Minibinder design against a Chloroflexota Rieske domain-containing protein

Target sequence: MSATKVWVRICALEELPVGRAVNVHINNQRLVIGRCGERAYVTQGYCTHMLYALKDAKIADCTITCNLHGAQFDLRDGSVQAWVTPITDEIRERKPLRVYETEVRDGIVYLAWNAESAEKVRVRLS

Starting binder sequence: GPYTEEDLEKEVEQLKEILEEYGLDTEEMEEKLEAYREDMKELIRYHPKAIEAYKENLKEMLEDILGDEEGGEEALEELFKVIDSN

Predicted structure:
């Protein structure tokens, strides 16, 4: 494999709404991006409680809240901050969100990704 | 009538049949359908008002996986008909 770490341009930091997660497709993989202060964080696009998209999830104090059952995660490291109590007799395992490496350079958010080159990575925000 | 676990099992079997016909029944797809089944069982029992939103979530996930695959658009049309008919 000729894939290596490349830096993929996502968007200007100022384009990101405060308090709401935005959907990001990297090629066909669904992720979410959220602004917290002068930083942007990228995580897996689905909640770990259920396979439910985190698009448009509320962000407060760097914490993202899933719209389905209200599980909460720290955007900075993916750690579970609040978990849903299962109604069933089965307990769903608390799992952190996978978090991806980002940098802000001159007001532009870049995502670290494994690819042959940054030009071969498609980016779509929604 | 209300959406039941029997409806869910029938739906999942129909989805699997379509995927097999198109050669799109990959390990990744099987894992996603199993997650859908388990999540939906909980929603049916305890949060039935969320079922419609979760079905729309499934459609988006299927588009992500199949949108660029050979035969994927045709498969998606059939898969969506099944999801929408239940």
């Amino acid at each position: 494999m000729s894939a290596t770490k490349v830096w993929v341009r996502i968007c200007a930091l100022e384009e990101l709404p405060v308090g709401r997660a935005v959907n990001v497709h990297i090629n066909n993989q669904r992720l979410v991006i959220g602004r917290c202060g002068e930083r942007a964080y990228v995580t897996q696009g689905y909640c770990t409680h259920m396979l439910y998209a985190l698009k448009d999830a509320k962000i407060a104090d760097c914490t993202i809240t899933c719209n389905l059952h209200g599980a909460q995660f720290d955007l900075r490291d993916g750690s579970v901050q609040a978990w849903v109590t299962p109604i069933t007799d089965e307990i769903r395992e608390r799992k952190p969100l996978r978090v991806y490496e980002t940098e802000v350079r001159d007001g532009i958010v870049y995502l670290a990704w494994n690819a042959e080159s940054a030009e071969k990575v498609r980016v779509r925000l929604s | 009538g209300p959406y039941t676990e029997e409806d869910l099992e029938k739906e999942v079997e129909q989805l699997k049949e379509i995927l097999e016909e198109y050669g799109l029944d990959t390990e990744e797809m099987e894992e996603k359908l199993e997650a859908y089944r388990e999540d939906m069982k909980e929603l049916i029992r305890y949060h039935p008002k969320a079922i419609e939103a979760y079905k729309e979530n499934l459609k988006e996930m299927l588009e992500d996986i199949l949108g660029d695959e050979e035969g994927g658009e045709e498969a998606l049309e059939e898969l969506f008909k099944v999801i929408d008919s239940n």

All structures and binding effects here are model predictions, and experiments might show something different.

Variant 1. E60R swaps the binder's Glu60, on helix 3, which forms a salt bridge with Arg30 on a target strand. In the prediction, the swap seems to diminish affinity sharply. The model cannot place this binder with confidence. The likely cause is charge reversal, which turns an attractive pair into two arginines facing each other. The starting design remains the baseline.

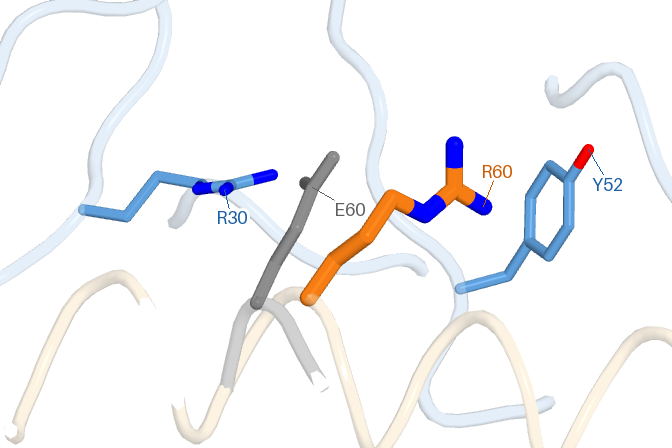
E60R near target Arg30 and Tyr52, with the old side chain in gray, the new one in orange and target residues in blue. Dashes in these pictures mark polar contacts in a single prediction; the text counts only contacts that most of the models share.

Variant 2. D39N changes Asp39 on binder helix 2, which rests against target Met50, hydrogen-bonds to the backbone of Leu51 and forms a salt bridge with Arg92. Predicted affinity after the swap: improved. Asn39 still lies against Met50 and now hydrogen-bonds to its backbone and to Arg92. Binder Tyr54 also bonds to the Met50 backbone, though it loses contact with target Leu51, and binder Glu38 loses its bond to Arg92. An amide both donates and accepts hydrogen bonds, which may suit this stretch of target backbone better than a carboxylate. D39N enters the baseline.

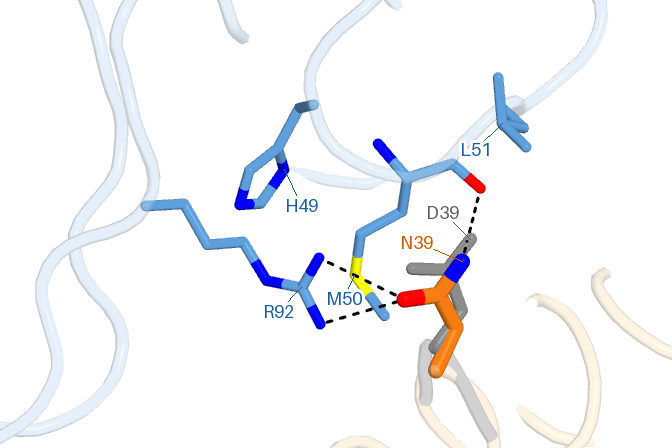
D39N with target His49, Met50, Leu51 and Arg92.

Variant 3. H47D replaces His47, in the binder loop between helices 2 and 3, where its ring lies against target His69 and Pro86. With this swap in place, the binder is predicted to bind much more tightly. Asp47 hydrogen-bonds to His69 and touches Ile87, while binder Glu42 and Tyr46 pick up contacts around target Ile87 and Thr88. A compact carboxylate is plausibly a better partner for His69 than a second imidazole, and may let helix 2 settle closer. H47D is carried forward.

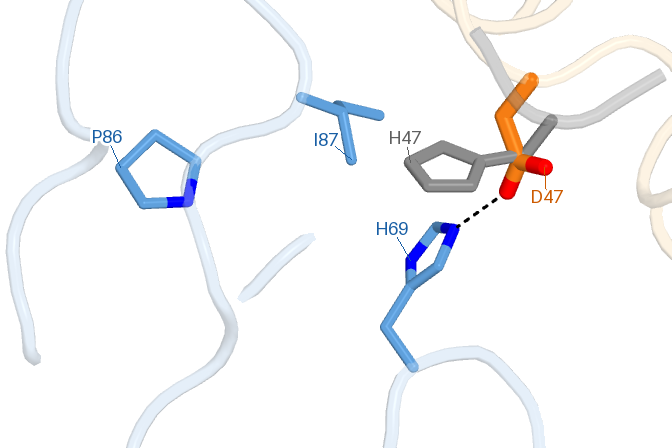
H47D with target His69, Pro86 and Ile87.

Variant 4. D47S swaps binder Asp47, with its hydrogen bond to target His69 and its contact with Ile87, for serine. In the model, this appears strongly detrimental to binding. Ser47 still bonds to His69 but no longer reaches Ile87. A hydrogen bond alone is evidently not enough, which suggests that aspartate's charge or extra reach matters. Asp47 stays.

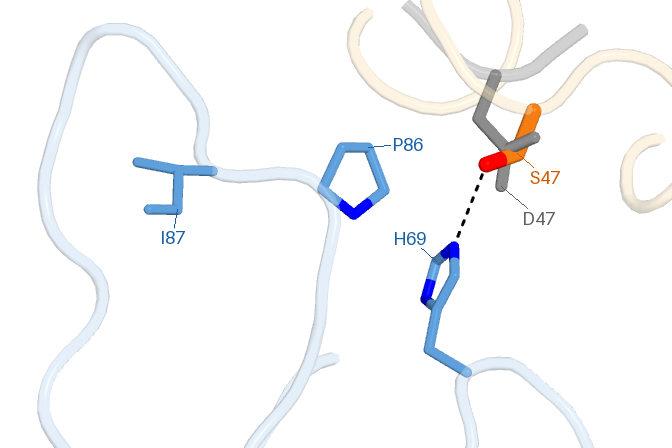
D47S with target His69, Pro86 and Ile87.

Variant 5. E60Q removes the charge from binder Glu60, which lies against target Arg30 and forms a salt bridge with it. Engineered into the baseline, the swap is predicted to loosen binding. Gln60 stays against Arg30 with a hydrogen bond in place of the salt bridge, and binder Tyr54 loses contact with target Leu68. Together with variant 1, this points to charge as the requirement: neutral is worse than negative, and positive is far worse. The baseline keeps Glu60.

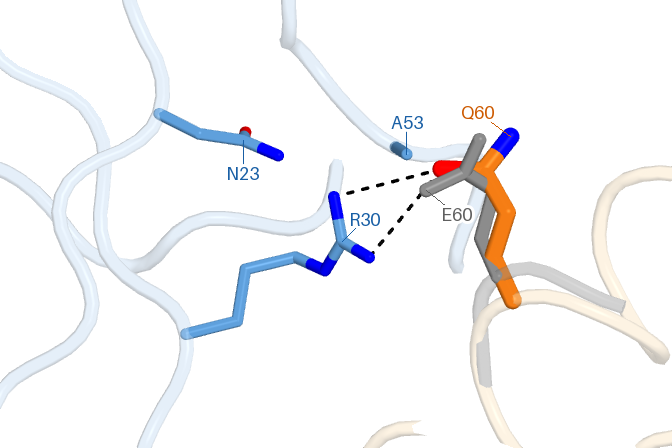
E60Q with target Asn23, Arg30 and Ala53.

Variant 6. D47A cuts binder Asp47, the partner of target His69 and Ile87, down to a methyl group. The computed affinity check reads sharply down. Ala47 only grazes His69. Its side chain has neither charge nor hydrogen-bonding ability and is too short to reach Ile87, which probably accounts for the loss. The swap is dropped.

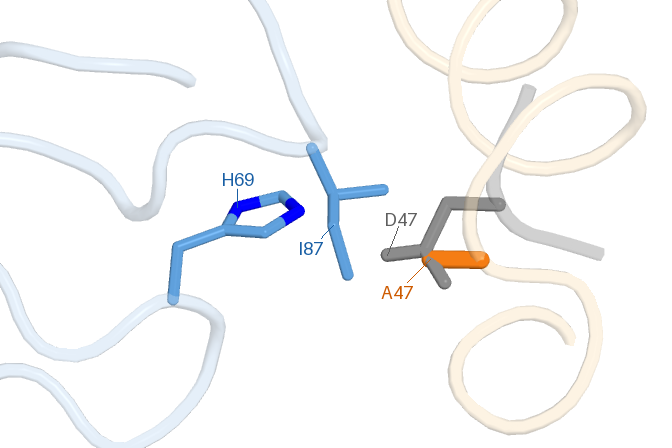
D47A with target His69 and Ile87.

Variant 7. E42I and A50K come together. Glu42, on binder helix 2, lies against target Met50, Ile87 and Thr88 and forms a salt bridge with Arg92, while Ala50, on helix 3, just brushes target Leu68. The pair seems to enhance predicted affinity. Ile42 gives up the salt bridge and sits among Met50, Ile87 and Ile91, a nonpolar patch that should suit a branched hydrocarbon. Lys50 stretches along Leu68 and His69 and hydrogen-bonds to the Leu68 backbone. Binder Tyr46 also trades target Thr88 for Ile91, and Asp47 gains contact with target Pro86. Either swap could be responsible, and both join the baseline.

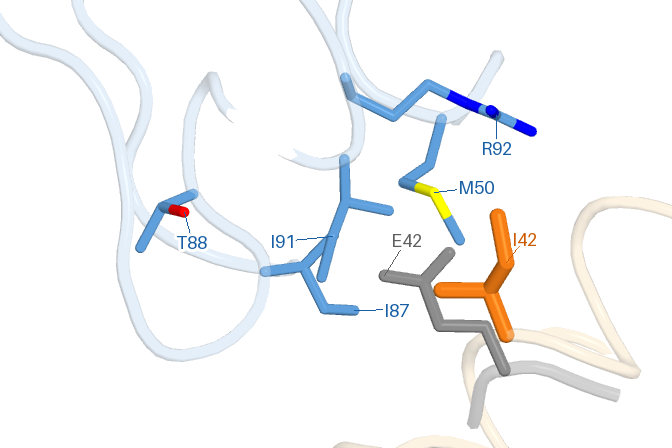
E42I with target Met50, Ile87, Thr88, Ile91 and Arg92.

Variant 8. D47G is combined with N57L. Binder Asp47 bonds to target His69 and touches Pro86, while Asn57, on helix 3, hydrogen-bonds to the backbone of target Leu51 and Ala53 and rests on Tyr52. Modelled affinity after the two swaps: greatly reduced. No reliable bound arrangement emerges. Glycine has no side chain to offer His69, and leucine cannot make asparagine's hydrogen bonds. Since losing Asp47 is already very costly in variants 4 and 6, the share due to N57L is unknown. Neither is kept.

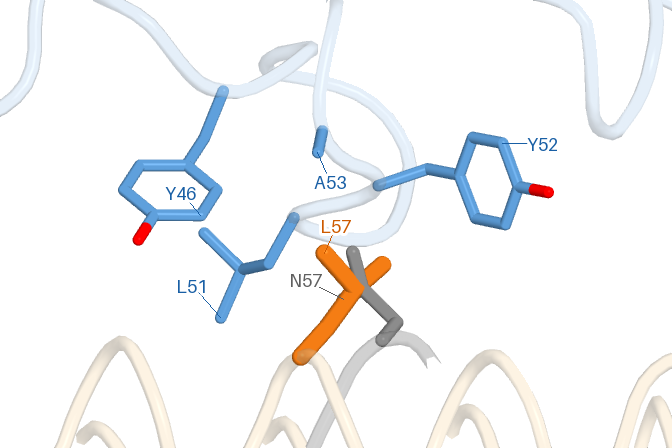
N57L with target Tyr46, Leu51, Tyr52 and Ala53.

Variant 9. K10R changes Lys10 on binder helix 1, which has no lasting contact with the target. With arginine in place, the binder is expected to bind about as before. Arg10 makes no stable contact either, and preserving the charge away from the interface presumably alters little. The baseline is unchanged.

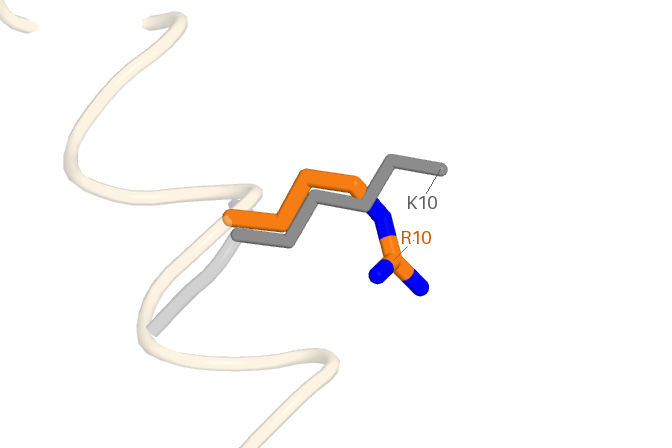
K10R, with no target residue close enough to be drawn.

Variant 10. P2N replaces Pro2 in the binder's N-terminal loop, clear of the target. The swap appears inconsequential for predicted binding. Asn2 also stays clear, so any added flexibility at this end of the chain probably does not reach the interface. It is not carried forward.

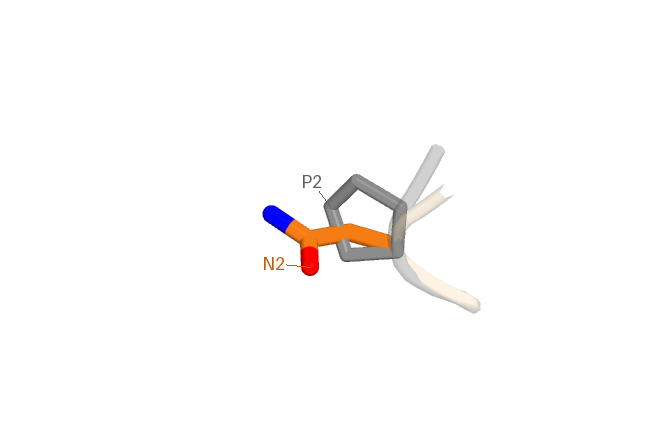
P2N, with no target residue in range of the view.

Variant 11. K81S shortens and neutralizes Lys81 on binder helix 4, which does not engage the target. Introduced into the baseline, it preserves computed binding. Ser81 is likewise out of contact. Binder Glu60 picks up a contact with target Ala53, to no evident benefit. The charge at position 81 seems dispensable, and the baseline stands.

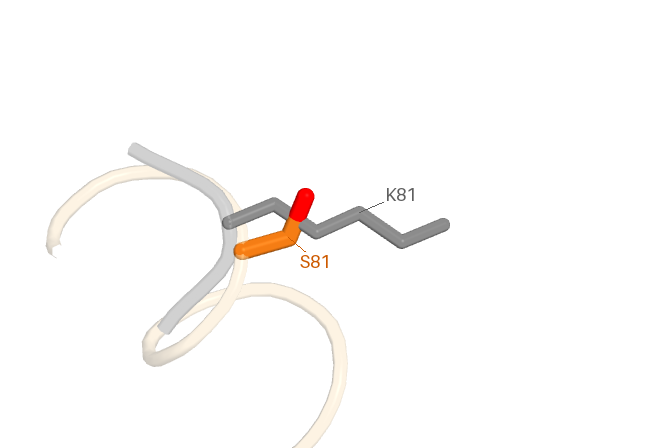
K81S, with no target residue near enough to show.

Variant 12. D47S is paired with A53V. Binder Asp47 bonds to target His69 and touches Pro86, while the binder's Ala53, on helix 3, only skims target Tyr52 and Leu68. The predicted affinity check reads down. Ser47 now hardly meets His69, and Val53 makes no firmer contact than alanine did. Losing the aspartate is the likelier cause. The drop is smaller than in variant 4, but the baseline has changed since then, so valine cannot be credited with softening it. Both swaps are dropped.

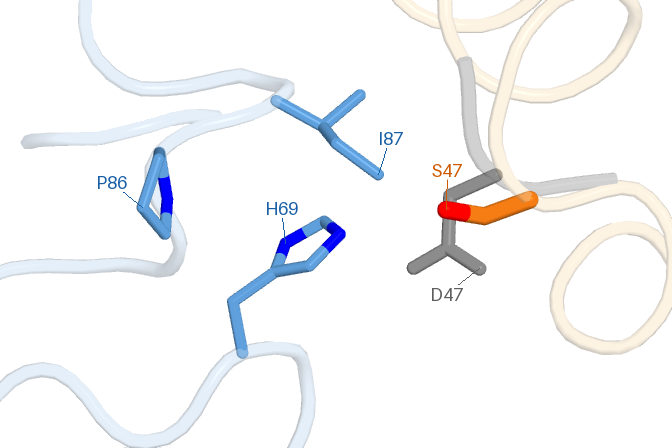
D47S in the D47S/A53V variant, with target His69, Pro86 and Ile87.

Variant 13. I18V takes one carbon off Ile18 on binder helix 1, a residue with no persistent target contact. The swap seems to leave modelled affinity intact. Val18 also lies outside the interface, and the helix probably tolerates so similar a side chain. Ile18 is retained.

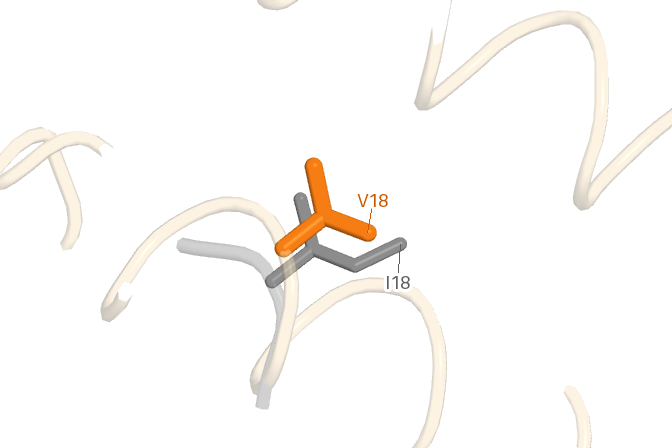
I18V, with no target residue close enough to appear.

Variant 14. K50R swaps binder Lys50, which runs along target Leu68 and His69 and hydrogen-bonds to the Leu68 backbone. Predicted affinity after the swap: essentially unchanged. Arg50 reproduces all of these interactions. Nearby, binder Ile42 and Asp47 lose their contacts with target Ile87 and Pro86, respectively, while Glu60 gains one with target Ala53. Either long, basic side chain apparently serves here, and the baseline keeps lysine.

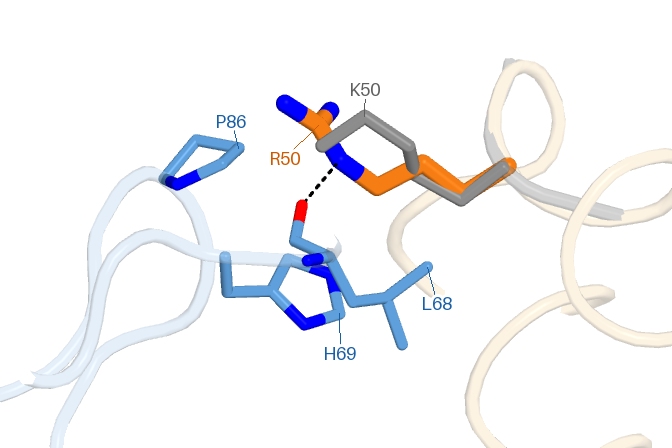
K50R with target Leu68, His69 and Pro86.

Variant 15. Y46K replaces the binder's Tyr46, on helix 2, whose ring lies against target Ile87 and Ile91. With lysine in place, the binder is predicted to bind much as before. Lys46 keeps the Ile91 contact and forms a salt bridge with target Glu90, but leaves Ile87. The same surrounding contacts shift as in variant 14. The new charge pair may roughly offset the lost packing. Tyrosine stays in the baseline.

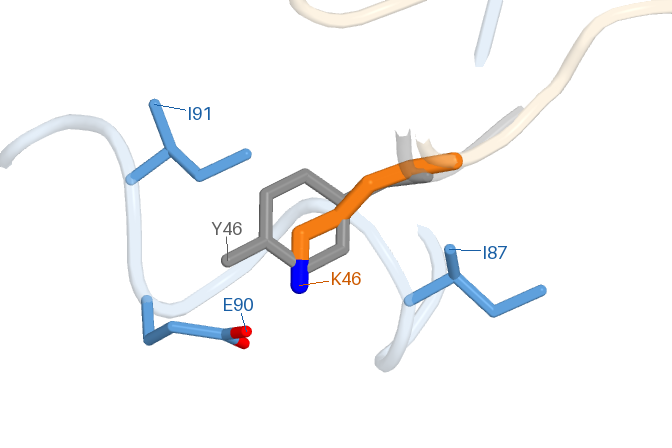
Y46K with target Ile87, Glu90 and Ile91.

Variant 16. M61F changes Met61 on binder helix 3, which rests against the target's Tyr46. In the model, the swap appears detrimental to binding. Phe61 makes only glancing contact with that tyrosine, and binder Asp47 and Glu60 lose their packing against target Pro86 and Arg30, respectively. A rigid ring may fit poorly where flexible methionine can adapt, disturbing how the binder sits. Met61 is kept.

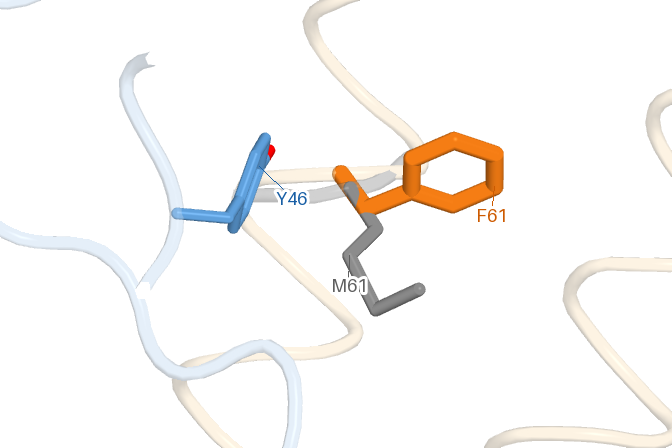
M61F with target Tyr46.

Variant 17. Y54S swaps Tyr54 on binder helix 3, which hydrogen-bonds to the backbone of target Met50 and lies against Tyr52 and Leu68. Built into the baseline, it is predicted to loosen binding greatly. Ser54 holds no lasting contact with the target. Binder Tyr46 also leaves target Ile87, and Glu60 loses a backbone hydrogen bond with Arg30. Serine has a hydroxyl too, but probably needs the missing ring both to reach Met50 and to fill the space beside Tyr52 and Leu68. The swap is dropped.

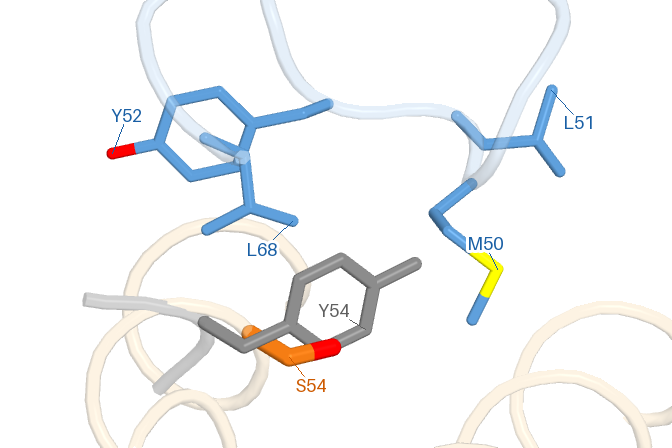
Y54S with target Met50, Leu51, Tyr52 and Leu68.

Variant 18. D64W replaces Asp64 on binder helix 3, which hydrogen-bonds to target His25 and Tyr46 and forms a salt bridge with Arg30. The computed affinity check reads down. Trp64 spreads over target Asn23, Val24, His25 and Arg30 but keeps none of those polar bonds, and binder Glu60 loses its backbone hydrogen bond with Arg30. Broader packing apparently cannot replace a carboxylate on this polar surface. Asp64 stays.

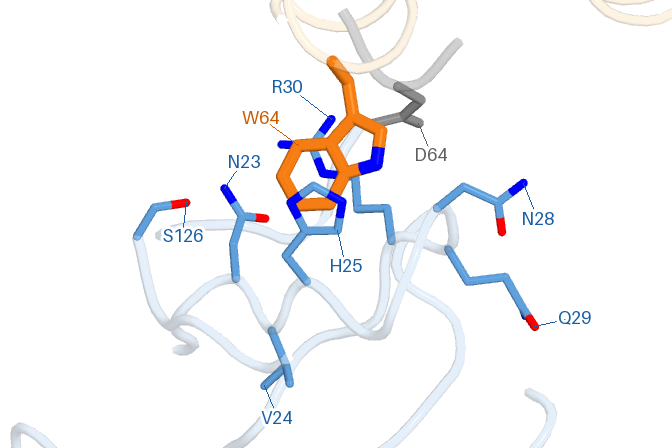
D64W with target Asn23, Val24, His25 and Arg30 among the residues drawn.

The best design overall is variant 7, which carries D39N, E42I, H47D and A50K. It is predicted to bind far better than the starting design, and its interface is modelled with confidence.

Final binder sequence: GPYTEEDLEKEVEQLKEILEEYGLDTEEMEEKLEAYRENMKILIRYDPKKIEAYKENLKEMLEDILGDEEGGEEALEELFKVIDSN

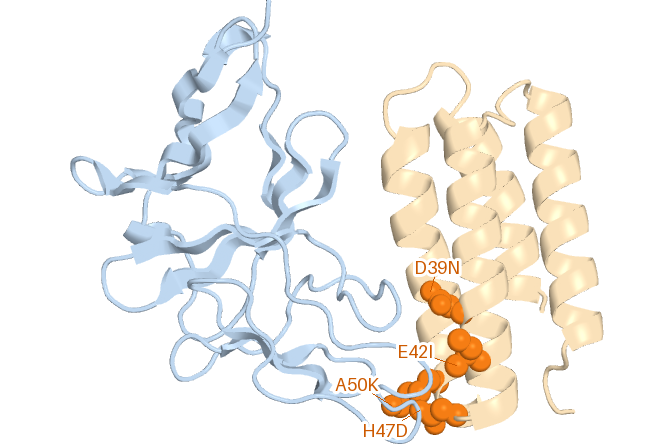
The whole final complex, with the target in pale blue, the binder in pale orange and the side chains that differ from the start as orange spheres.

Against this target, the predictions favor a binder that meets a largely nonpolar loop surface with helices 2 and 3 and anchors itself with well-placed acids. The clearest preferences are aspartate at binder position 47, facing target His69, and tyrosine at 54, which combines packing on target Tyr52 and Leu68 with a hydrogen bond to the Met50 backbone. Target Arg30 calls for negative charge, supplied by binder Glu60 and Asp64. At position 39, neutral asparagine is preferred to aspartate even with target Arg92 close by, and at 61 methionine is preferred to phenylalanine.

Isoleucine at binder position 42, among target Met50, Ile87 and Ile91, and lysine at 50, along Leu68 and His69, are favored as a pair. Arginine does about as well at 50, as does lysine in place of tyrosine at 46. Binder Leu43 against target Met50, Asn57 along the Leu51 to Ala53 backbone and Asp68 paired with Arg122 complete the modelled interface, though none is tested alone.

The predictions argue against serine or alanine at binder position 47, a small side chain at 54, a neutral or especially a positive residue at 60, and bulky aromatics at 61 or 64. The swaps tried away from the interface, at positions 2, 10, 18 and 81, make little difference to predicted binding.